Engineer: The target is the putative DNA-binding transcriptional regulator AlpA, from Actinomycetes.

Target sequence: MTTRTRLVCRCGGAIRPRRYLTIPELCEDLDITRSTYYDWRRTGKAPRSRRLPNGSIRIDRDVYEAWLDTLIEEDN

Starting minibinder: MDEKVVKAFLNMKEKLEKEGKKEVIERFPDFFEKLKKLYEEGGAEAAMEFLENMDDDTFDSLMYGVTEFADILGKDNFKILIEFADRRAKS

The predicted pose of the binder on its target:
């Protein structure tokens, strides 16, 4: 049995990473410009996102990470 | 450049109204009327000051809508607006 560690938040961990990113945070994490991000949105290449009831845009961290996985190139 | 950005946003409002997309405009109820008033009363300089001083969350919500209706807006206006988003992010 693995020890309960700081790697598993649901095991009563005290620290939780934020569940979502804002658009500026996503652009910073990827080191891209806003125009690159918005062009990806226009062409259907950007990760899925949510519009909150107040209009704010958020990208779920789980969705972002899954989207990153789709970008992995395979060594052949 | 400045006047082209303001006109691109106002043109977006006009095109959305023509296409019967009033609900989209109402999503941003203060934005379009405030931009238009500032432009009419203080020209491009006043309107651009407003656009540059918006908080990121509000601005990105607006730009998210811009991408949603890029086909209605047209390629040239869309490019103008996303290039402005880059300028704004650099401060």
């Amino acid at each position: 049995m693995t020890t309960r560690t700081r790697l598993v938040c649901r095991c009563g961990g005290a620290i939780r990473p934020r569940r979502y990113l804002t658009i500026p945070e996503l652009c910073e994490d990827l080191d891209i410009t806003r125009s690159t991000y918005y062009d990806w949105r226009r062409t259907g290449k950007a990760p899925r996102s949510r519009r909150l009831p107040n209009g704010s845009i958020r990208i779920d961290r789980d969705v972002y990470e899954a989207w990153l996985d789709t970008l992995i190139e395979e060594d052949n | 450049m400045d006047e082209k950005v303001v006109k691109a946003f106002l043109n977006m409002k006009e095109k959305l109204e023509k296409e019967g997309k009033k609900e989209v405009i109402e999503r941003f109820p203060d934005f379009f009327e405030k931009l238009k008033k500032l432009y009419e009363e203080g020209g491009a300089e006043a309107a651009m000051e407003f656009l540059e001083n918006m908080d990121d969350d509000t601005f990105d919500s607006l730009m998210y809508g811009v991408t949603e209706f890029a086909d209605i807006l047209g390629k040239d206006n869309f490019k103008i607006l996303i290039e402005f988003a880059d300028r704004r992010a650099k401060s």

All structures and binding effects here are computed by a model rather than measured.

The first candidate is Ile82Ala. The binder's Ile82, in helix 6, rests against the target's Ser35 and Tyr38. Does the change strengthen the binder's hold?

Analyst: No, predicted binding stays roughly where it was. Alanine keeps the Ser35 contact, and the binder's Phe78 takes up contact with Tyr38, which may compensate. The starting design remains the parent sequence.

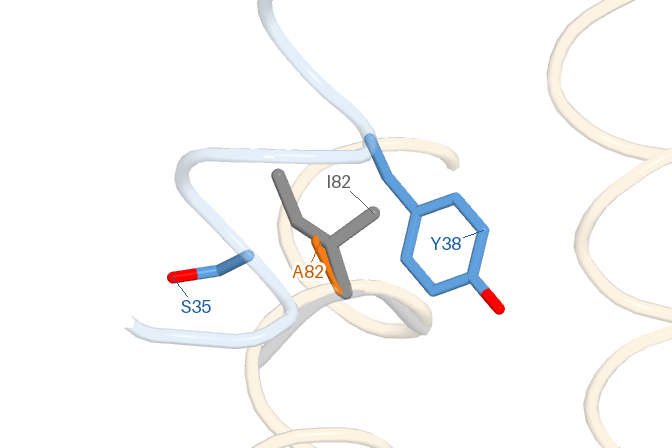
Ile82Ala is shown with the old side chain gray, the new one orange, and the target's Ser35 and Tyr38 blue. The close-ups each come from a single predicted structure, whose polar contacts are dashed; the discussion ignores those that don't recur across predictions.

Engineer: The binder's loop residue Phe28 grazes the target's Arg51, and Ala85 in helix 6 sits against the target's Arg34 and Tyr38. Does Phe28Leu/Ala85Met leave binding unchanged?

Analyst: No, predicted binding drops sharply. The model cannot place this candidate reliably, so there are no contacts to show which change is responsible.

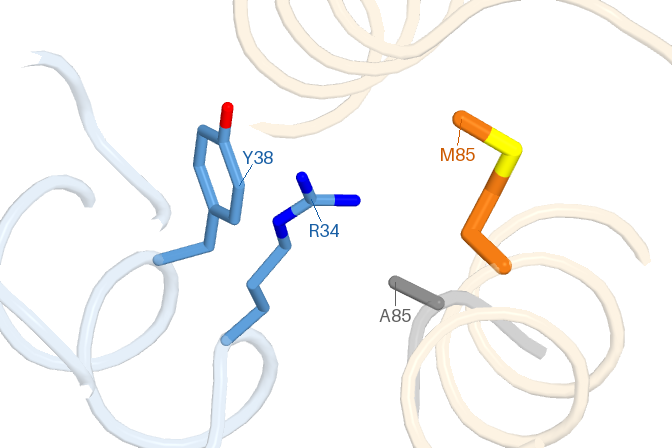
Ala85Met is shown beside the target's Arg34 and Tyr38.

Engineer: The binder's Arg27, in helix 2, lies against the target's like-charged Arg51. In helix 5, Asp56 touches target Pro24, while Asp57 hydrogen-bonds to target Ser56 and forms a salt bridge with target Arg58. Phe78 in helix 6 meets target Arg42. Claim: Arg27Asn/Asp56Glu/Asp57Thr/Phe78Leu and the parent sequence bind about equally. True or false?

Analyst: False; the candidate is predicted to bind far worse, with no dependable placement. Threonine cannot keep the salt bridge, which may contribute, but the changes are not separated here.

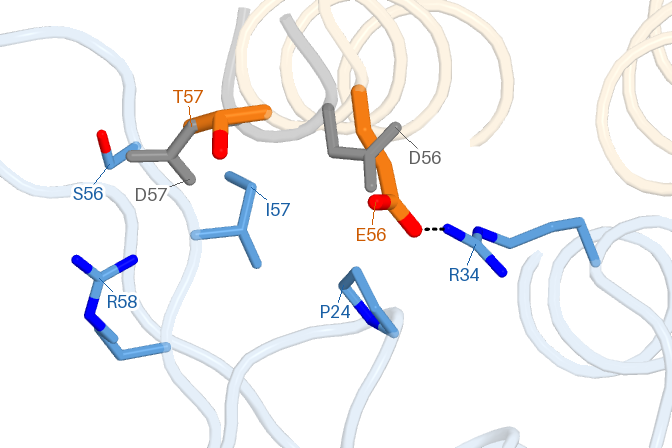
Asp56Glu/Asp57Thr is shown with the target's Pro24, Arg34, Ser56, Ile57 and Arg58.

Engineer: The binder's Gly65, in helix 5, only brushes the target's Arg51. True or false: relative to the parent sequence, Gly65Asp would favor binding.

Analyst: True, by the prediction. Asp65 forms a salt bridge with Arg51, and the binder's Glu68 gains one with target Arg41, although its Asp60 loses one with target Arg34. Giving Arg51 an acidic partner probably explains the gain. This becomes the parent sequence.

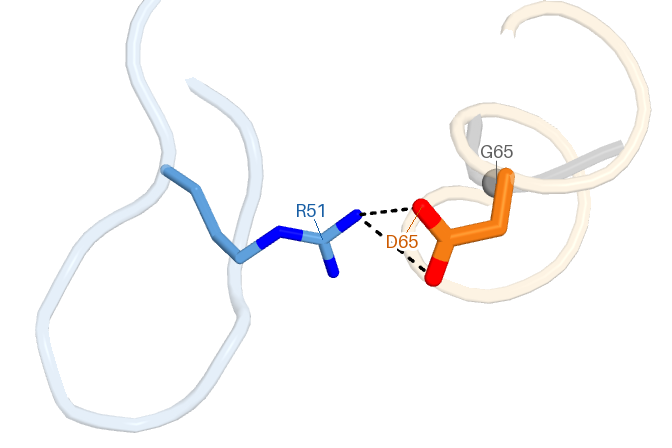
Gly65Asp is shown beside the target's Arg51.

Engineer: Back to the binder's Phe28, at the fringe of target Arg51, and Ala85, against target Arg34 and Tyr38. Does Phe28Asn/Ala85Met strengthen binding?

Analyst: No, modelled binding gets weaker. Asn28 has no lasting contact. Met85 reaches the target's Arg34, Ser35 and Tyr38, but the binder's Ile82 loses its packing and Asp86 loses a hydrogen bond to the Arg34 backbone. Methionine may crowd its neighbors, though the loop change could also matter.

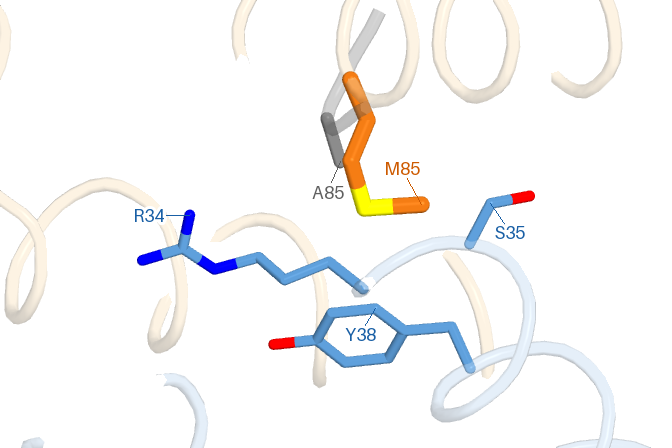
Ala85Met is shown with the target's Arg34, Ser35 and Tyr38.

Engineer: The binder's Lys75, in helix 6, has no persistent contact with the target. Does Lys75Leu leave binding unchanged?

Analyst: No, predicted binding goes up. Leucine only skims the target's Arg42, so contacts explain little. Removing a positive charge near an arginine-rich surface may be what helps. Leu75 joins the parent sequence.

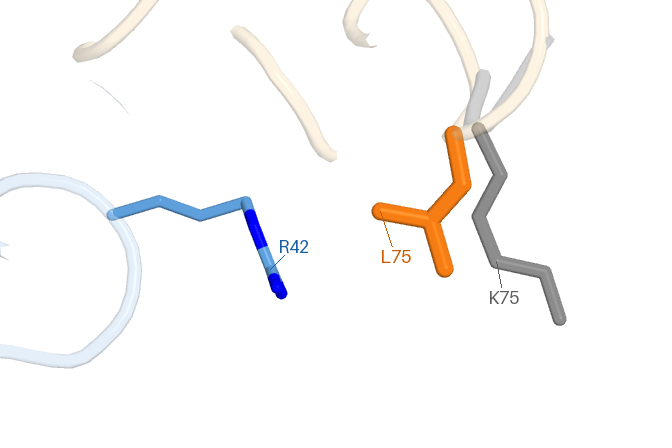
Lys75Leu is shown beside the target's Arg42.

Engineer: The binder's Met63, in helix 5, leans on target Tyr38. Its Asp86, in helix 6, hydrogen-bonds to the backbone of target Arg34 and Ser35 and to the Ser35 side chain. Claim: Met63Glu/Asp86Ala and the parent sequence bind about equally. True or false?

Analyst: False; computed binding is far worse, and no trustworthy complex emerges. Alanine cannot make those side-chain hydrogen bonds, and glutamate puts a charge where a nonpolar group meets a ring. Either could be costly.

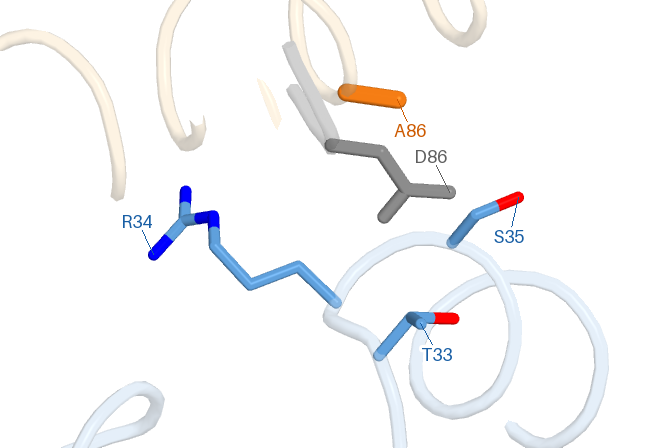
Asp86Ala is shown with the target's Thr33, Arg34 and Ser35.

Engineer: The binder's Arg27 adjoins target Arg51, and Asp57 contacts target Ser56 and Arg58. Also in helix 5, Tyr64 lies across target Arg41, Arg51 and Ile57, and Ala70 touches target Arg42. True or false: Arg27Lys/Asp57Asn/Tyr64Asp/Ala70Pro would favor binding.

Analyst: False; it is predicted to disfavor binding heavily, leaving the binder's position uncertain. Proline may disrupt the helix, Asn57 lacks the charge to pair with Arg58, and Asp64 may suit nonpolar Ile57 poorly. No single cause can be assigned.

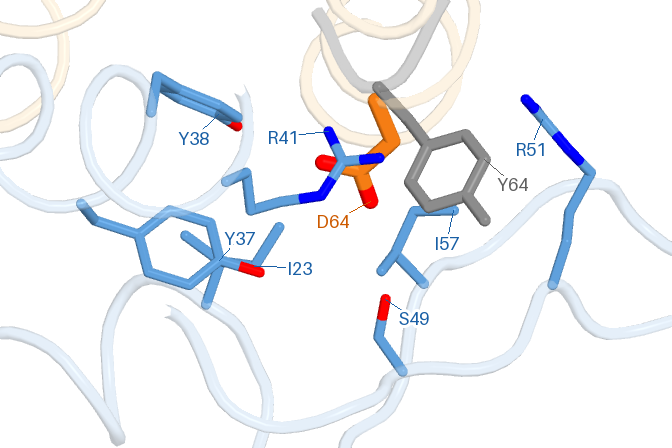
Tyr64Asp is shown with the candidate laid onto the earlier design's pose, among target residues including Arg41, Ser49, Arg51 and Ile57.

Engineer: The binder's Asp86 hydrogen-bonds to target Arg34 and Ser35. Does Asp86Ser alone tighten the hold?

Analyst: No, predicted binding weakens. Serine keeps the backbone hydrogen bonds but loses the Ser35 side chain, and the binder's Ala89 comes off Arg34. New salt bridges from binder Asp56 and Asp60 to Arg34 apparently do not compensate. Aspartate probably suits this spot because exposed backbone NH groups at the start of a target helix welcome a negative charge.

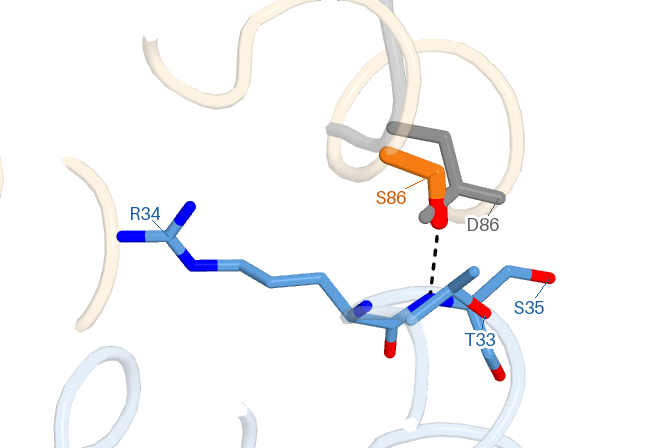
Asp86Ser is shown with the target's Thr33, Arg34 and Ser35.

Engineer: The binder's Phe28 makes only glancing contact with target Arg51. Does Phe28Tyr leave binding unchanged?

Analyst: Yes, essentially unchanged in the model. Tyrosine makes the same faint contact, and its hydroxyl seems to find no useful partner. The parent sequence keeps Phe28.

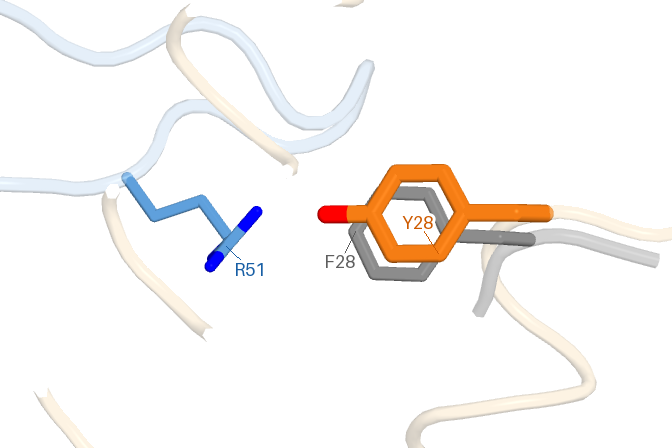
Phe28Tyr is shown beside the target's Arg51.

Engineer: The binder's Asp56 now just brushes target Pro24. Its Tyr64 lies against target Arg41, Arg51 and Ile57, with a backbone hydrogen bond to Arg41. Claim: Asp56Asn/Tyr64Ser and the parent sequence bind about equally. True or false?

Analyst: False; the candidate is predicted to bind better, and both changes carry forward. Asn56 still brushes Pro24. Ser64 hydrogen-bonds to Arg41 and touches Ile57, while the binder's Glu68 loses its salt bridge to Arg41. A small side chain may fit more easily at 64, though this pair alone cannot show that.

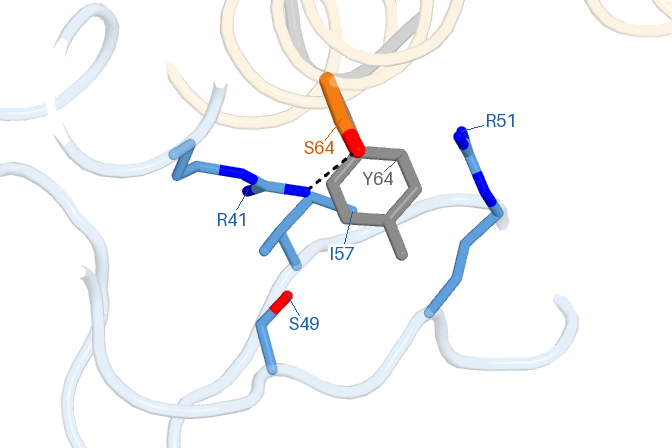
Tyr64Ser is shown with the target's Arg41, Ser49, Arg51 and Ile57.

Engineer: The binder's Asn56 hardly reaches target Pro24. True or false: reverting it with Asn56Asp would favor binding.

Analyst: False; expected binding is about the same, although aspartate settles against Pro24. That points to Tyr64Ser as the source of the previous gain. Asn56 stays.

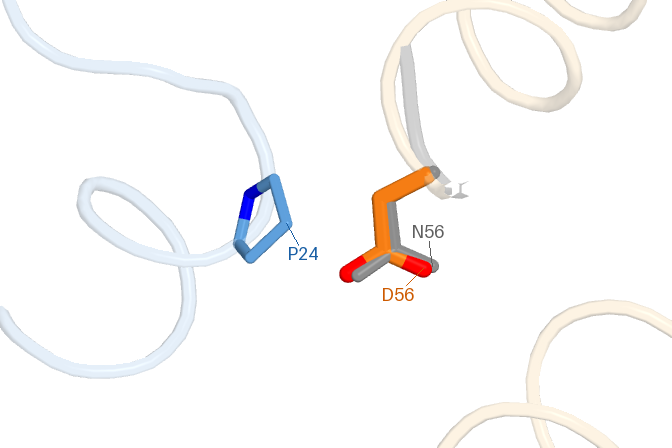
Asn56Asp is shown beside the target's Pro24.

Engineer: At that same position, lightly touching target Pro24, does Asn56Lys strengthen binding?

Analyst: No, predicted binding gets much weaker. Lysine finds no stable partner, and the binder's Phe78 loses contact with target Asp39. Repulsion is a plausible cause, since position 56 can come within reach of the target's Arg34.

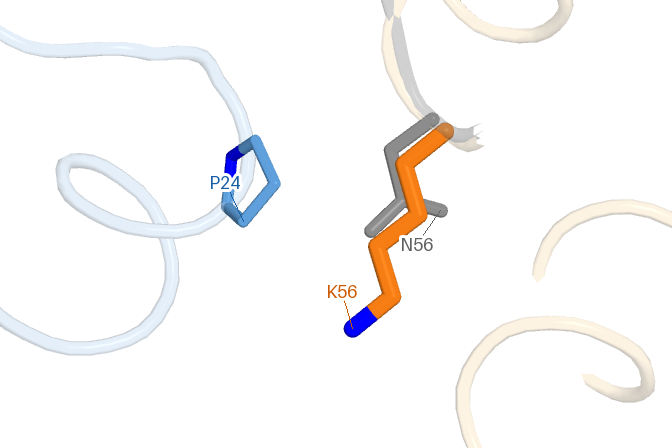
Asn56Lys is shown beside the target's Pro24.

Engineer: The binder's Arg27 presses against target Arg51, which Phe28 grazes. In helix 5, Thr67 rests on target Arg41 and Arg42, and Glu68 has no regular partner. Does Arg27Leu/Phe28His/Thr67Ala/Glu68Asp leave binding unchanged?

Analyst: No, computed binding rises, and this becomes the parent sequence. Leu27 contacts Arg51 without the like charge, while His28 remains peripheral. Ala67 sits against target Tyr38 and Arg41, and Asp68 forms a salt bridge with Arg41. The binder's Ser64 trades its Arg41 hydrogen bond for packing. Better charge matching may be the reason, but no change is isolated.

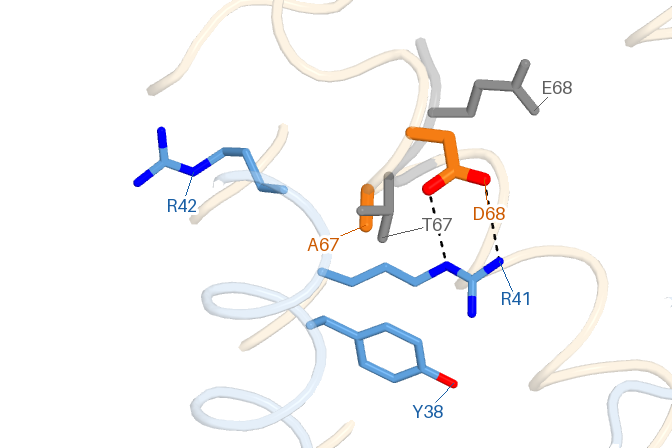
Thr67Ala/Glu68Asp is shown with the target's Tyr38, Arg41 and Arg42.

Engineer: The binder's Ser64 touches target Arg41 and Ile57, and Asp68 pairs with that arginine. In helix 6, Phe78 covers target Tyr38, Asp39 and Arg42, and Ala89 meets target Arg34. Claim: Ser64Tyr/Asp68Phe/Phe78Leu/Ala89Gly and the parent sequence bind about equally. True or false?

Analyst: False; the candidate binds far worse in the model. Tyr64 adds contacts, including hydrogen bonds to target Arg41 and Ser49, but Phe68 replaces the salt bridge with simple packing. Leu78 and Gly89 scarcely reach the target, and the binder's Ile82 leaves Tyr38. These losses probably add up, and tyrosine itself may be a burden.

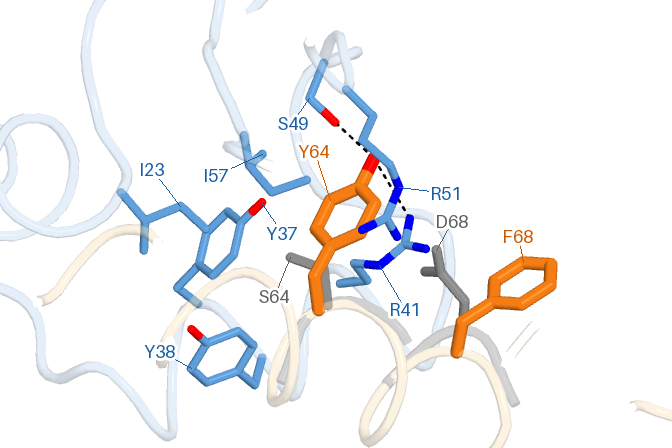
Ser64Tyr/Asp68Phe is shown among target residues including Arg41, Ser49, Arg51 and Ile57.

Engineer: The binder's Leu75 skims target Arg42, and Ile82 rests on target Ser35 and Tyr38. True or false: Leu75Glu/Ile82Ala would favor binding.

Analyst: False; predicted binding is largely unaffected, and neither change is kept. Glu75 has no sustained contact, Ala82 retains Ser35, and the binder's Ala67 picks up Arg42. This suggests that the earlier gain at 75 comes more from removing lysine than from adding leucine.

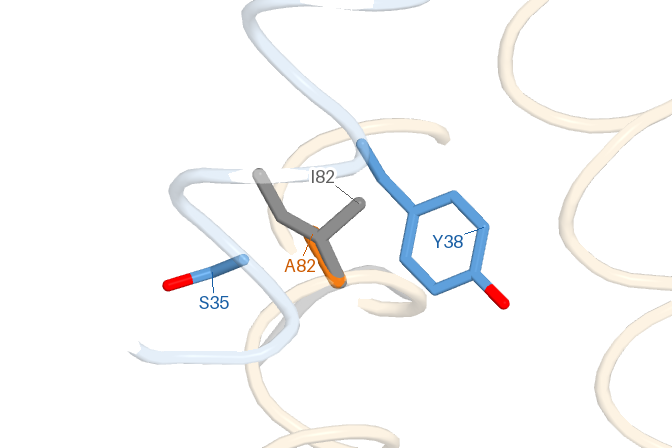
Ile82Ala is shown with the target's Ser35 and Tyr38.

Engineer: The binder's Phe78 spans target Tyr38, Asp39 and Arg42. Does Phe78Leu by itself strengthen the hold?

Analyst: No, modelled binding gets weaker. Leucine keeps only a faint touch on Arg42, though the binder's Ala67 gains contact there. The broad aromatic ring probably covers this stretch of target helix better. Its loss may also contribute to the drops in the earlier candidates containing Leu78.

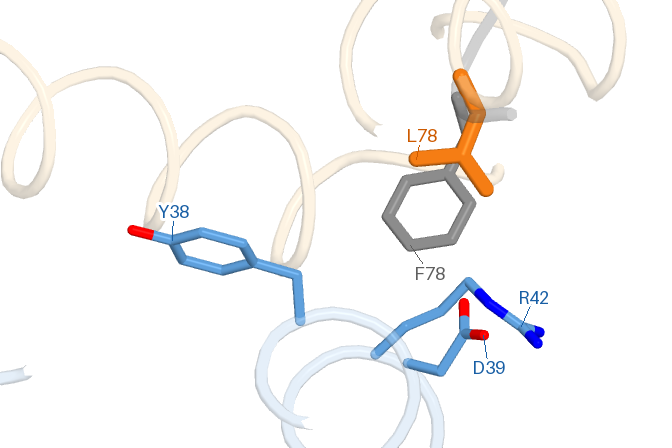
Phe78Leu is shown with the target's Tyr38, Asp39 and Arg42.

Engineer: The binder's Leu27 lies against target Arg51. Does Leu27Gly leave binding unchanged?

Analyst: Yes, the prediction is about the same. Glycine gives up the contact, while the binder's Ser61 gains a backbone hydrogen bond to Arg51. Leucine's packing therefore seems dispensable, though the parent sequence keeps it.

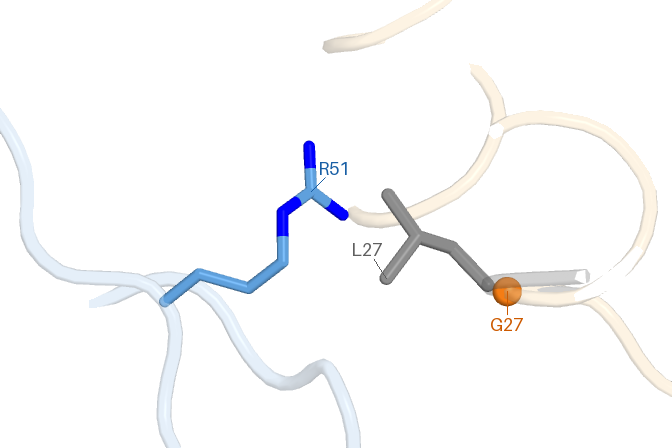
Leu27Gly is shown beside the target's Arg51.

Engineer: Which design comes out best overall?

Analyst: The one carrying Arg27Leu/Phe28His/Asp56Asn/Tyr64Ser/Gly65Asp/Thr67Ala/Glu68Asp/Lys75Leu. It is predicted to bind far better than the start, with a confidently modelled interface.

Final sequence: MDEKVVKAFLNMKEKLEKEGKKEVIELHPDFFEKLKKLYEEGGAEAAMEFLENMDNDTFDSLMSDVADFADILGLDNFKILIEFADRRAKS

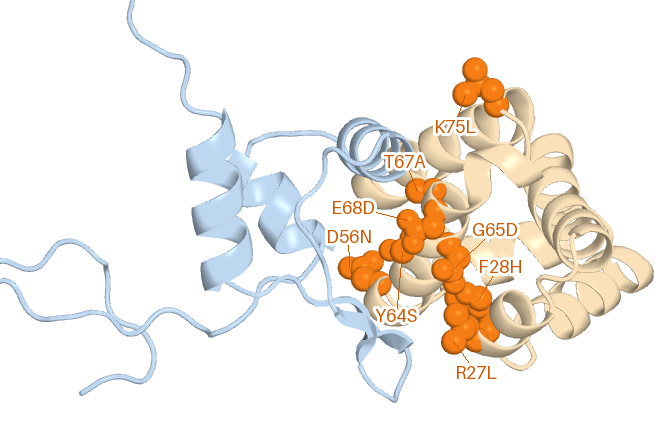
The whole final complex is shown with the target pale blue, the binder pale orange, and side chains that differ from the start as orange spheres.

Engineer: What does this target want from a binder?

Analyst: The predictions favor an interface built on binder helices 5 and 6, with acidic side chains facing the target's arginines. The binder's Asp57, Asp65 and Asp68 pair with target Arg58, Arg51 and Arg41 respectively, though only Asp65 is supported by an isolated change. At binder position 86, aspartate is favored over serine for hydrogen bonding at target Arg34 and Ser35.

Around the target's Tyr38, the modelled interface uses a hydrogen bond from binder Asp60 and nonpolar packing from Met63, Ala67 and Phe78, where the aromatic ring does better than leucine. Serine appears preferable to tyrosine at binder position 64, so more contact is not always better. The binder tolerates glycine at 27, tyrosine at 28 and alanine at 82.

The predictions argue against lysine at binder positions 56 and 75, even though it makes no lasting contact at either. Methionine at 85, proline at 70 and acidic residues at 63 or 64 also call for caution, but they appear only alongside other changes, so their individual costs remain uncertain.